The surface of this target poses a mixed problem. Greasy side chains, among them a phenylalanine, a tyrosine, a valine and a leucine, lie close to charged lysines, arginine and glutamates, and the last residues of the chain offer backbone groups that can take part in hydrogen bonds. A binder has to cover the hydrophobic patches without leaving the charges and the exposed backbone unanswered.

The target is the host attachment protein from Parachlamydia, possibly a single domain of it: MTTKNNSTTWVIVADKCQAKVFHVVKFPKLEEIGYIEHPESRARNQDLVSTEPGRNFQRGGVTRHSYQQETEPKHLEAIKFASEIARYLSVAKQKEKFHRLYVFAEPSFLGLLRQHIDPEIRKMIVSDSSINLINSTIEAIETHLLEI

The binder is a 73-residue helical miniprotein, and the first parent sequence is: SEARRELEELARRVEAGEVEAGEEAHVAKHGLRKLLEEAGAEDPELRRIYEEAMRALQAYLEAFRREVRQQHQ

A model of the two together, with the target as the first chain:
């Protein structure tokens, strides 16, 4: 395979907890080639920071402290995951594994992910969609790719 | 005005049939939209150039989509 039409296209499908990486075999047909997982994004703030063994939740109202902690620790985990995905893409780009990219991510995660992706790679994004396709079939992802 | 020149050239290639079928046409569609936004979407001449190229691409992409859907029956 020789030539200037050997552009390789990837599709990233992500939410805060996992990402799937696809190679476009023959547009819009996809082959899954990678999977990245960050299960800590599912943890509640109290599960991440609570260390008080005698604390009794039956006392009503005492759980209000977790609202503020849940926001900060879960956001930090999403940042870590966005950074992990960005690093994965950076390594792959250095190895010339792709030349074009589509990004389909959960609405609350897409912006964060784009912020962490290197500017050079952001220029390679053909299109992105604020849509959570992580639990969709590969055929549904192919349909979305075809229709955008 | 670099975006303007790029828009005009991409539009020319699209209308001349120099963009390959399938993925390349899909990429060109997104490229035209982005270039128009960068060059000045309010310019009537650029909008006309964009709309003419886009009409050609969209008709082609719809035919391609129908072909892909038929293969799944």
């Amino acid at each position: 395979m020789t030539t200037k039409n050997n552009s390789t296209t990837w599709v990233i499908v992500a939410d805060k907890c996992q990402a799937k990486v696809f190679h476009v075999v023959k547009f819009p047909k996809l082959e899954e080639i990678g999977y990245i997982e960050h299960p800590e994004s599912r943890a509640r703030n109290q599960d991440l920071v609570s260390t008080e063994p005698g604390r009794n939740f039956q006392r009503g109202g005492v759980t209000r402290h977790s609202y503020q902690q849940e926001t900060e620790p879960k956001h930090l985990e999403a940042i870590k995951f966005a950074s992990e995905i960005a690093r994965y893409l950076s390594v792959a780009k250095q190895k010339e594994k792709f030349h074009r990219l589509y990004v389909f991510a959960e609405p609350s995660f897409l912006g964060l992910l784009r912020q962490h992706i290197d500017p050079e790679i952001r220029k390679m994004i053909v299109s992105d969609s604020s849509i959570n396709l992580i639990n969709s079939t590969i055929e549904a992802i192919e349909t979305h790719l075809l229709e955008i | 005005s670099e975006a303007r020149r790029e828009l005009e050239e991409l539009a020319r290639r699209v209308e001349a049939g120099e963009v390959e079928a399938g993925e390349e046409a899909h990429v060109a569609k997104h490229g035209l939209r982005k270039l128009l936004e960068e060059a000045g979407a309010e310019d009537p001449e650029l909008r006309r150039i964009y709309e003419e190229a886009m009409r050609a691409l969209q008709a082609y992409l719809e035919a391609f989509r129908r072909e892909v859907r038929q293969q799944h029956q």

On the target, F27, P28, Y102, V126, L146 and I148 supply most of the hydrophobic surface, while K26, R100, E139, E142 and E147 supply charge. The structures described here, and every verdict on whether a substitution helps or harms binding, are computed and not measured.

## E20L, K29I and K34D

This variant carries three substitutions. In the binder, E20 sits in a loop and has no steady contact with the target. K29 and K34 lie on helix 2, where K29 hydrogen-bonds to the backbone of target I148 and K34 to the backbone of I125 and V126. The variant is a far poorer predicted binder, so the parent sequence stands. None of the three new side chains holds a steady contact, and binder H26 also loses its hydrogen bond to the backbone of L145. The loss of both lysine contacts probably contributes, but the shares cannot be separated.

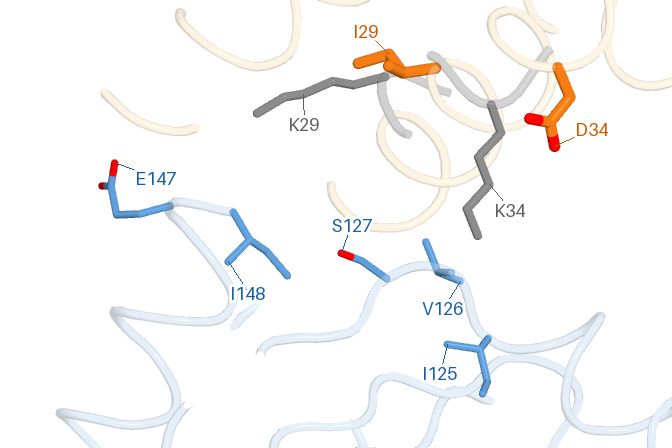
Close-up of K29I and K34D near target residues I125, V126, S127, E147 and I148, with the old side chains gray, the new ones orange and the target blue. Dashes in these pictures mark polar contacts in a single prediction; the text follows the consensus of the predictions, so the two can differ.

## F64L

F64, on helix 3 of the binder, packs against target F27 and L146. The substitution trades its aromatic ring for a smaller aliphatic side chain. By the score the variant is superior, and L64 enters the parent sequence. L64 still packs against F27 and L146, while nearby R65 loses a hydrogen bond to the backbone of L146 and R69 loses its salt bridge with E147. The contacts therefore do not explain the gain; they show only that leucine can fill this hydrophobic role.

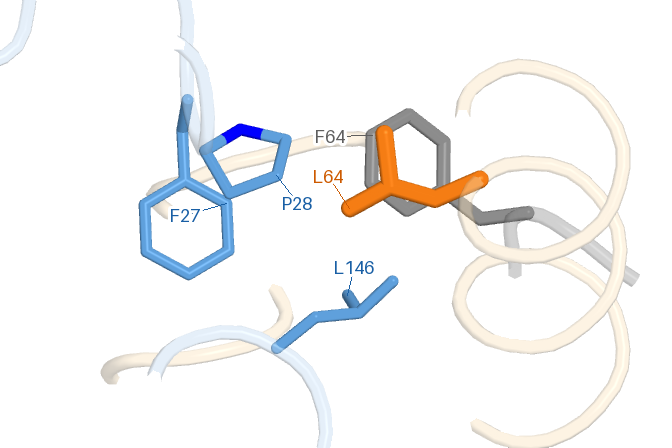
Close-up of F64L beside target residues F27, P28 and L146.

## E23K

E23, on helix 2, hydrogen-bonds to target T9, packs against F27 and R100, and forms a salt bridge with R100. Lysine reverses its charge. The substitution is predicted to destabilize the complex severely, and E23 is kept. The model no longer places the binder with confidence, so no new contacts can be read. A likely reason is repulsion between the new positive charge and R100.

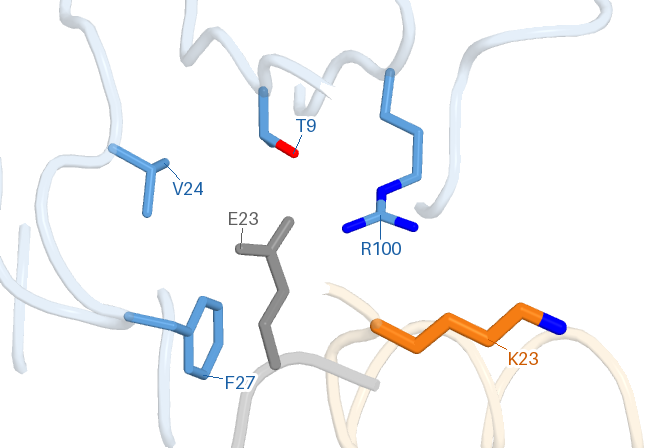
Close-up of E23K, laid onto the pose of the parent sequence, with target residues T9, V24, F27 and R100.

## E23P

The same glutamate, with the same contacts to T9, F27 and R100, is now replaced by proline, which is uncharged. The result is a large predicted loss, and the parent sequence does not change. P23 packs against T9 and F27 but has neither the hydrogen bond nor the salt bridge. Elsewhere, E24 now packs against R100 and R65 regains its hydrogen bond to the backbone of L146, whereas H26 loses its bond to the backbone of L145 and H30 its packing on V126 and S127. Presumably the missing negative charge matters more than the packing that remains.

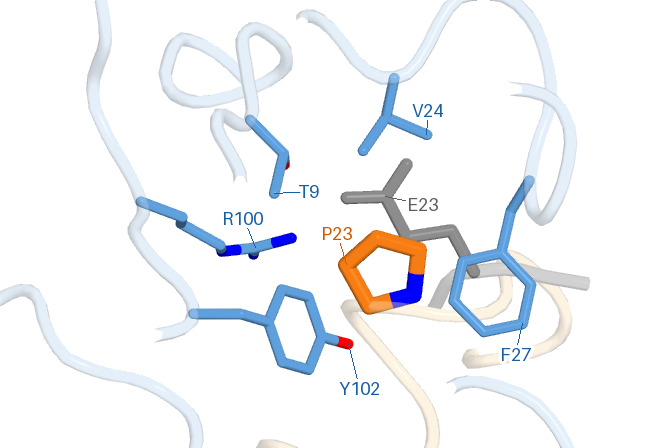
Close-up of E23P with target residues T9, V24, F27, R100 and Y102.

## R33A

R33 is on helix 2 but makes no steady contact with the target. Alanine removes both its length and its charge. The modelled interaction is essentially unchanged, and R33 stays. A33 makes no steady contact either, which fits a position that has little direct part in the interface.

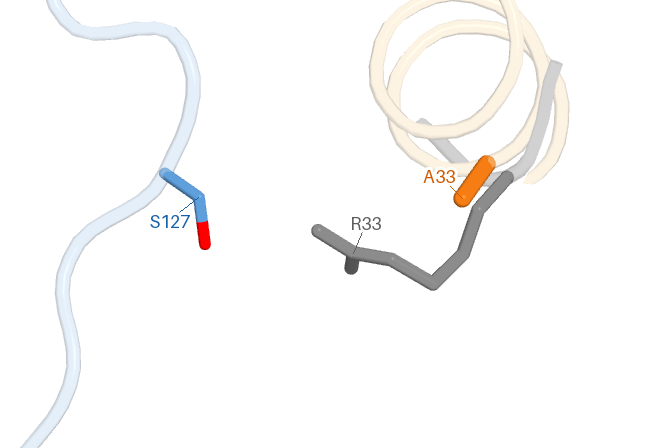
Close-up of R33A, with target residue S127 drawn.

## G31R

G31, also on helix 2, has no steady contact with the target. The substitution puts a long, positively charged side chain where there was none. The variant is a better predicted binder, and R31 joins the parent sequence. R31 itself still makes no steady contact; the one recorded gain is that L64 now packs on P28. Arginine generally suits a helix better than glycine does, so the benefit may lie within the binder, but the contacts do not establish this.

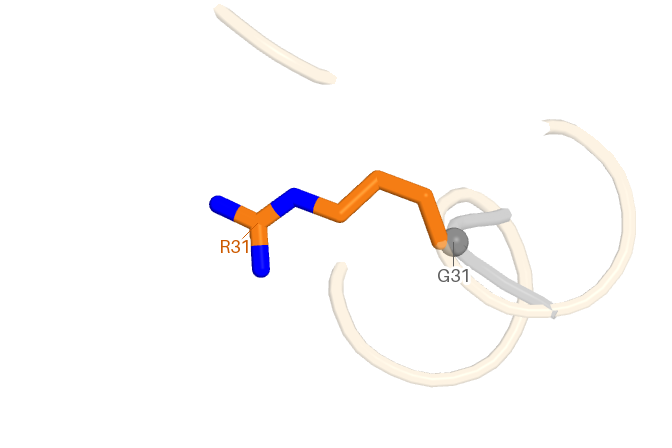
Close-up of G31R, where no target residue is near enough to be drawn.

## A59P

A59 lies on helix 3, out of steady contact with the target, and is replaced by proline. Predicted binding is about the same, and the substitution is not carried forward. P59 touches nothing on the target. H30 gains packing on I148, while E23 loses packing on R100, H26 on L146 and L64 on P28. These small shifts bring no clear net effect.

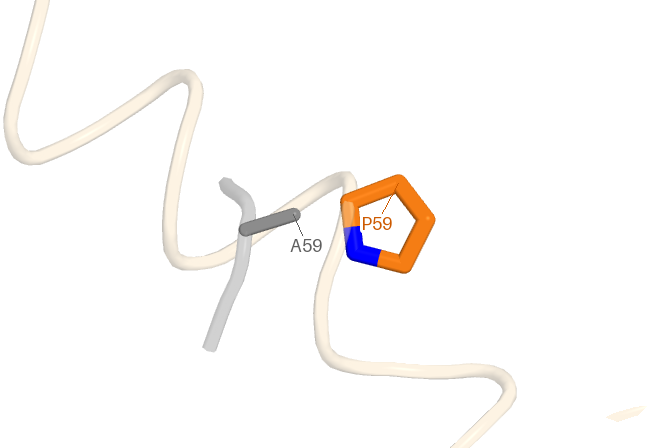
Close-up of A59P, where no target residue is near enough to be drawn.

## E24R, L64R and R65L

Three contact positions change together. E24, on helix 2, forms a salt bridge with target R100. On helix 3, L64 packs against F27, P28 and L146, and R65 packs against L146 and E147 and pairs with the charge of E147. The modelled interaction becomes far weaker, and all three residues revert. The binder is not placed confidently, so its new contacts are unknown. The set puts a positive charge near R100 and another in a hydrophobic contact, and removes the partner of E147; any of these could be to blame.

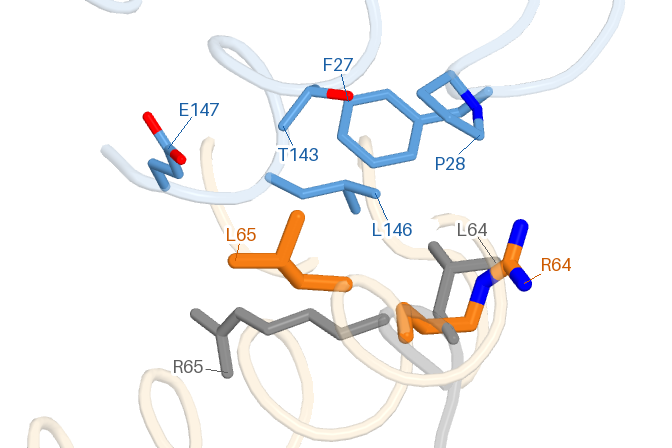
Close-up of L64R and R65L with target residues F27, P28, T143, L146 and E147.

## H30F

H30, on helix 2, packs against target V126 and S127 and hydrogen-bonds to the backbone of I148. Phenylalanine keeps an aromatic ring but gives up the polar nitrogens. The variant is much inferior by the score, so H30 remains. F30 packs against V126, S127 and I148 without the hydrogen bond. H26 also loses its packing on L146 and its bond to that residue's backbone, and K34 its bond to the backbone of I125. The likeliest reason is that extra hydrophobic contact does not repay the lost polar one.

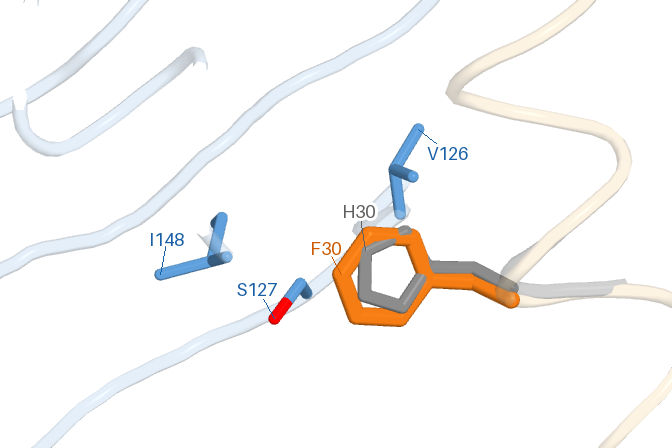
Close-up of H30F with target residues V126, S127 and I148.

## H30M

Methionine, flexible and nonpolar, now takes the place of H30 and its contacts with V126, S127 and I148. Again there is a large predicted loss, and the histidine is retained. M30 packs on V126 and I148 but makes no hydrogen bond; H26 loses the same two contacts with L146 as before, and L64 its packing on P28. As with phenylalanine, the missing polar contact is a plausible cause.

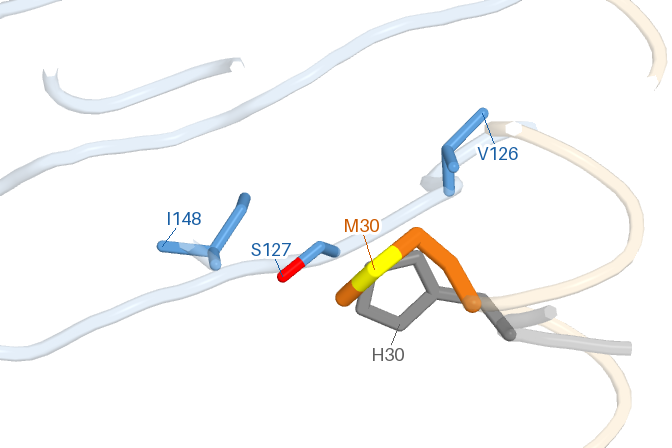
Close-up of H30M with target residues V126, S127 and I148.

## R65N

R65, on helix 3, packs on target L146 and E147 and forms a salt bridge with E147. Asparagine is shorter and uncharged. The variant is a poorer predicted binder, and R65 is kept. N65 still packs on L146 but no longer reaches E147, while K34 loses its bond to the backbone of I125 and L64 its packing on P28. The loss of a positive charge opposite E147 probably accounts for part of the decline.

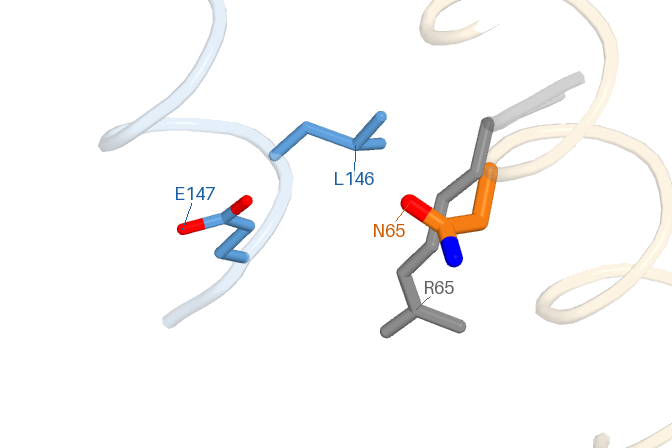
Close-up of R65N with target residues L146 and E147.

## K29M, A59P and V68T

K29 hydrogen-bonds to the backbone of target I148, A59 makes no steady contact, and V68, on helix 3, packs on P28 and L146. All three are replaced at once. This combination is predicted to stabilize the complex, and M29, P59 and T68 all pass into the parent sequence. M29 only grazes I148, P59 stays clear of the target, and T68 keeps both of V68's contacts. H30 gains packing on I148, but H26 loses its contacts there and L64 its packing on P28. The contacts do not explain the improvement, and although A59P alone made no clear difference earlier, credit cannot be divided among the three.

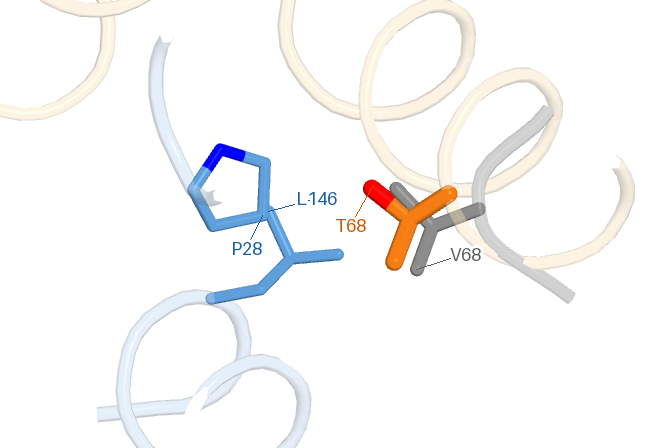
Close-up of V68T with target residues P28 and L146.

## E23D, L64M and T68Q

E23 contacts T9, F27 and R100; L64 packs on F27 and L146; T68 packs on P28 and L146. Aspartate keeps the charge on a shorter side chain, methionine stays hydrophobic, and glutamine is longer and polar. Together they give a far poorer predicted binder, and none is adopted. D23 retains the hydrogen bond to T9, the packing on F27 and the salt bridge, but not the packing on R100. M64 keeps its contacts, whereas Q68 makes only slight ones. H26 regains its contacts with I148, and H72 loses a hydrogen bond to E142. Weaker packing at position 68 may contribute, but the trio hides its share.

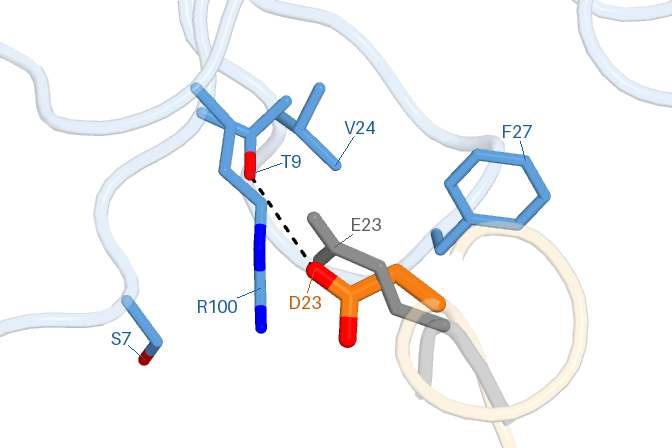
Close-up of E23D with target residues S7, T9, V24, F27 and R100.

## E23D, H26N and E67D

Aspartate returns at position 23, where E23 contacts T9, F27 and R100. H26 packs on F27, Y102 and L146, and hydrogen-bonds to Y102 and to the backbone of L145 and L146. E67, on helix 3, forms a salt bridge with target K26. The triple substitution is predicted to weaken binding greatly, and the parent sequence holds. D23 again loses only its packing on R100. N26 keeps F27 and the bond to Y102 but nothing else, D67 has no steady contact, and L64 loses L146. Smaller side chains at all three positions may simply reach less of the target, though no single one can be blamed.

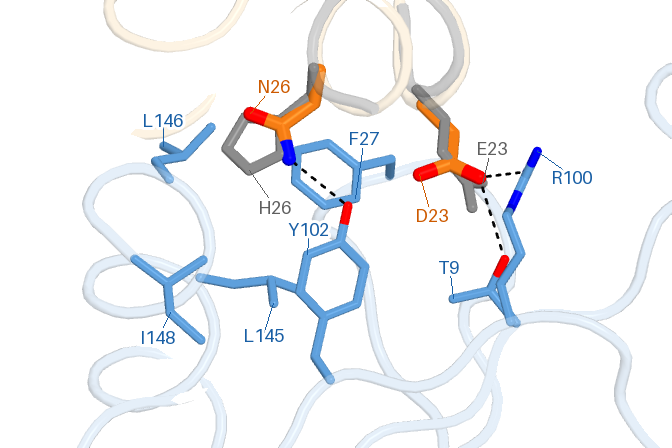
Close-up of E23D and H26N with target residues T9, F27, R100, Y102, L145, L146 and I148.

## T68G

Here T68, which packs on P28 and L146, is replaced on its own by glycine, which has no side chain. The outcome is a predicted loss, plain but not extreme, and T68 stays. G68 has only a slight contact with L146. H26 gains packing and a backbone hydrogen bond at I148 but loses its bond to the backbone of L146, and E23 loses its packing on R100. The missing side chain is the simplest explanation.

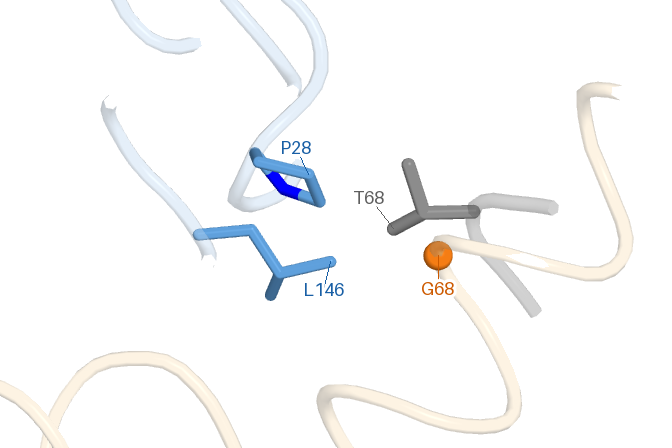
Close-up of T68G with target residues P28 and L146.

## E23W, M29Y and T68Y

Three aromatic residues arrive together: tryptophan for E23, with its contacts to T9, F27 and R100; tyrosine for M29, which only grazes I148; and tyrosine for T68, which packs on P28 and L146. The complex is predicted to be strongly destabilized, and the parent sequence is unchanged. No confident placement emerges, so the new contacts cannot be described. Losing the negative charge at position 23 is a probable factor, but the bulk added at the other two positions may matter as well.

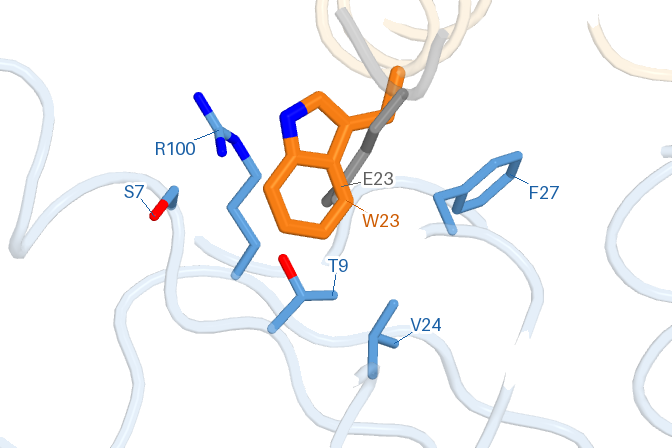
Close-up of E23W with target residues S7, T9, V24, F27 and R100.

## The resulting design

The best design overall carries K29M, G31R, A59P, F64L and V68T, and is a far better predicted binder than the starting sequence: SEARRELEELARRVEAGEVEAGEEAHVAMHRLRKLLEEAGAEDPELRRIYEEAMRALQPYLEALRRETRQQHQ

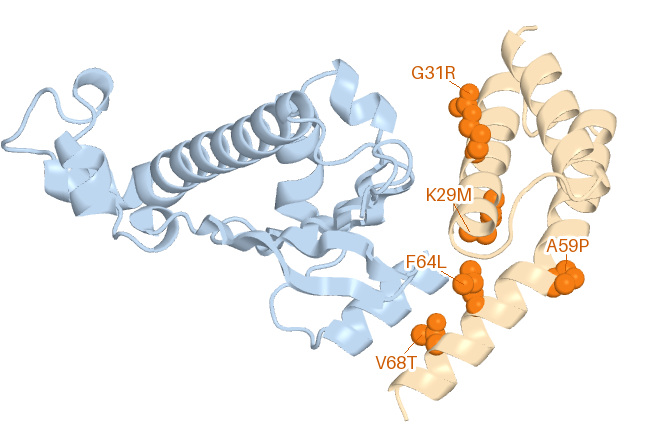
The whole complex, with the target in pale blue, the binder in pale orange and the side chains that differ from the start as orange spheres.

## What this target wants from a binder

The predictions favor a negative charge opposite R100. Glutamate at position 23 is the firmest case: lysine and proline each fail badly alone, and aspartate and tryptophan fail in combinations. E24 also pairs with R100, but was tested only in company.

Position 30 favors a side chain that can both pack and hydrogen-bond, since histidine outperforms phenylalanine and methionine. H26 combines the same two abilities, though its importance is less certain because asparagine was tried only alongside other changes.

On helix 3, position 64 favors a hydrophobic residue, with leucine ahead of phenylalanine. Position 65 favors a positive charge facing E147. Position 68 needs a side chain, as the loss with glycine shows; threonine serves, while glutamine and tyrosine appear only in combinations that fare badly. E67 and K34 make suitable polar contacts, but their separate value is untested.

Away from direct contact, arginine at position 31 is favored over glycine for reasons the contacts leave open, and position 33 tolerates alanine. The value of methionine at position 29 remains unresolved. Above all, the predictions advise against placing positive charge near R100, or trading a polar contact for hydrophobic surface alone.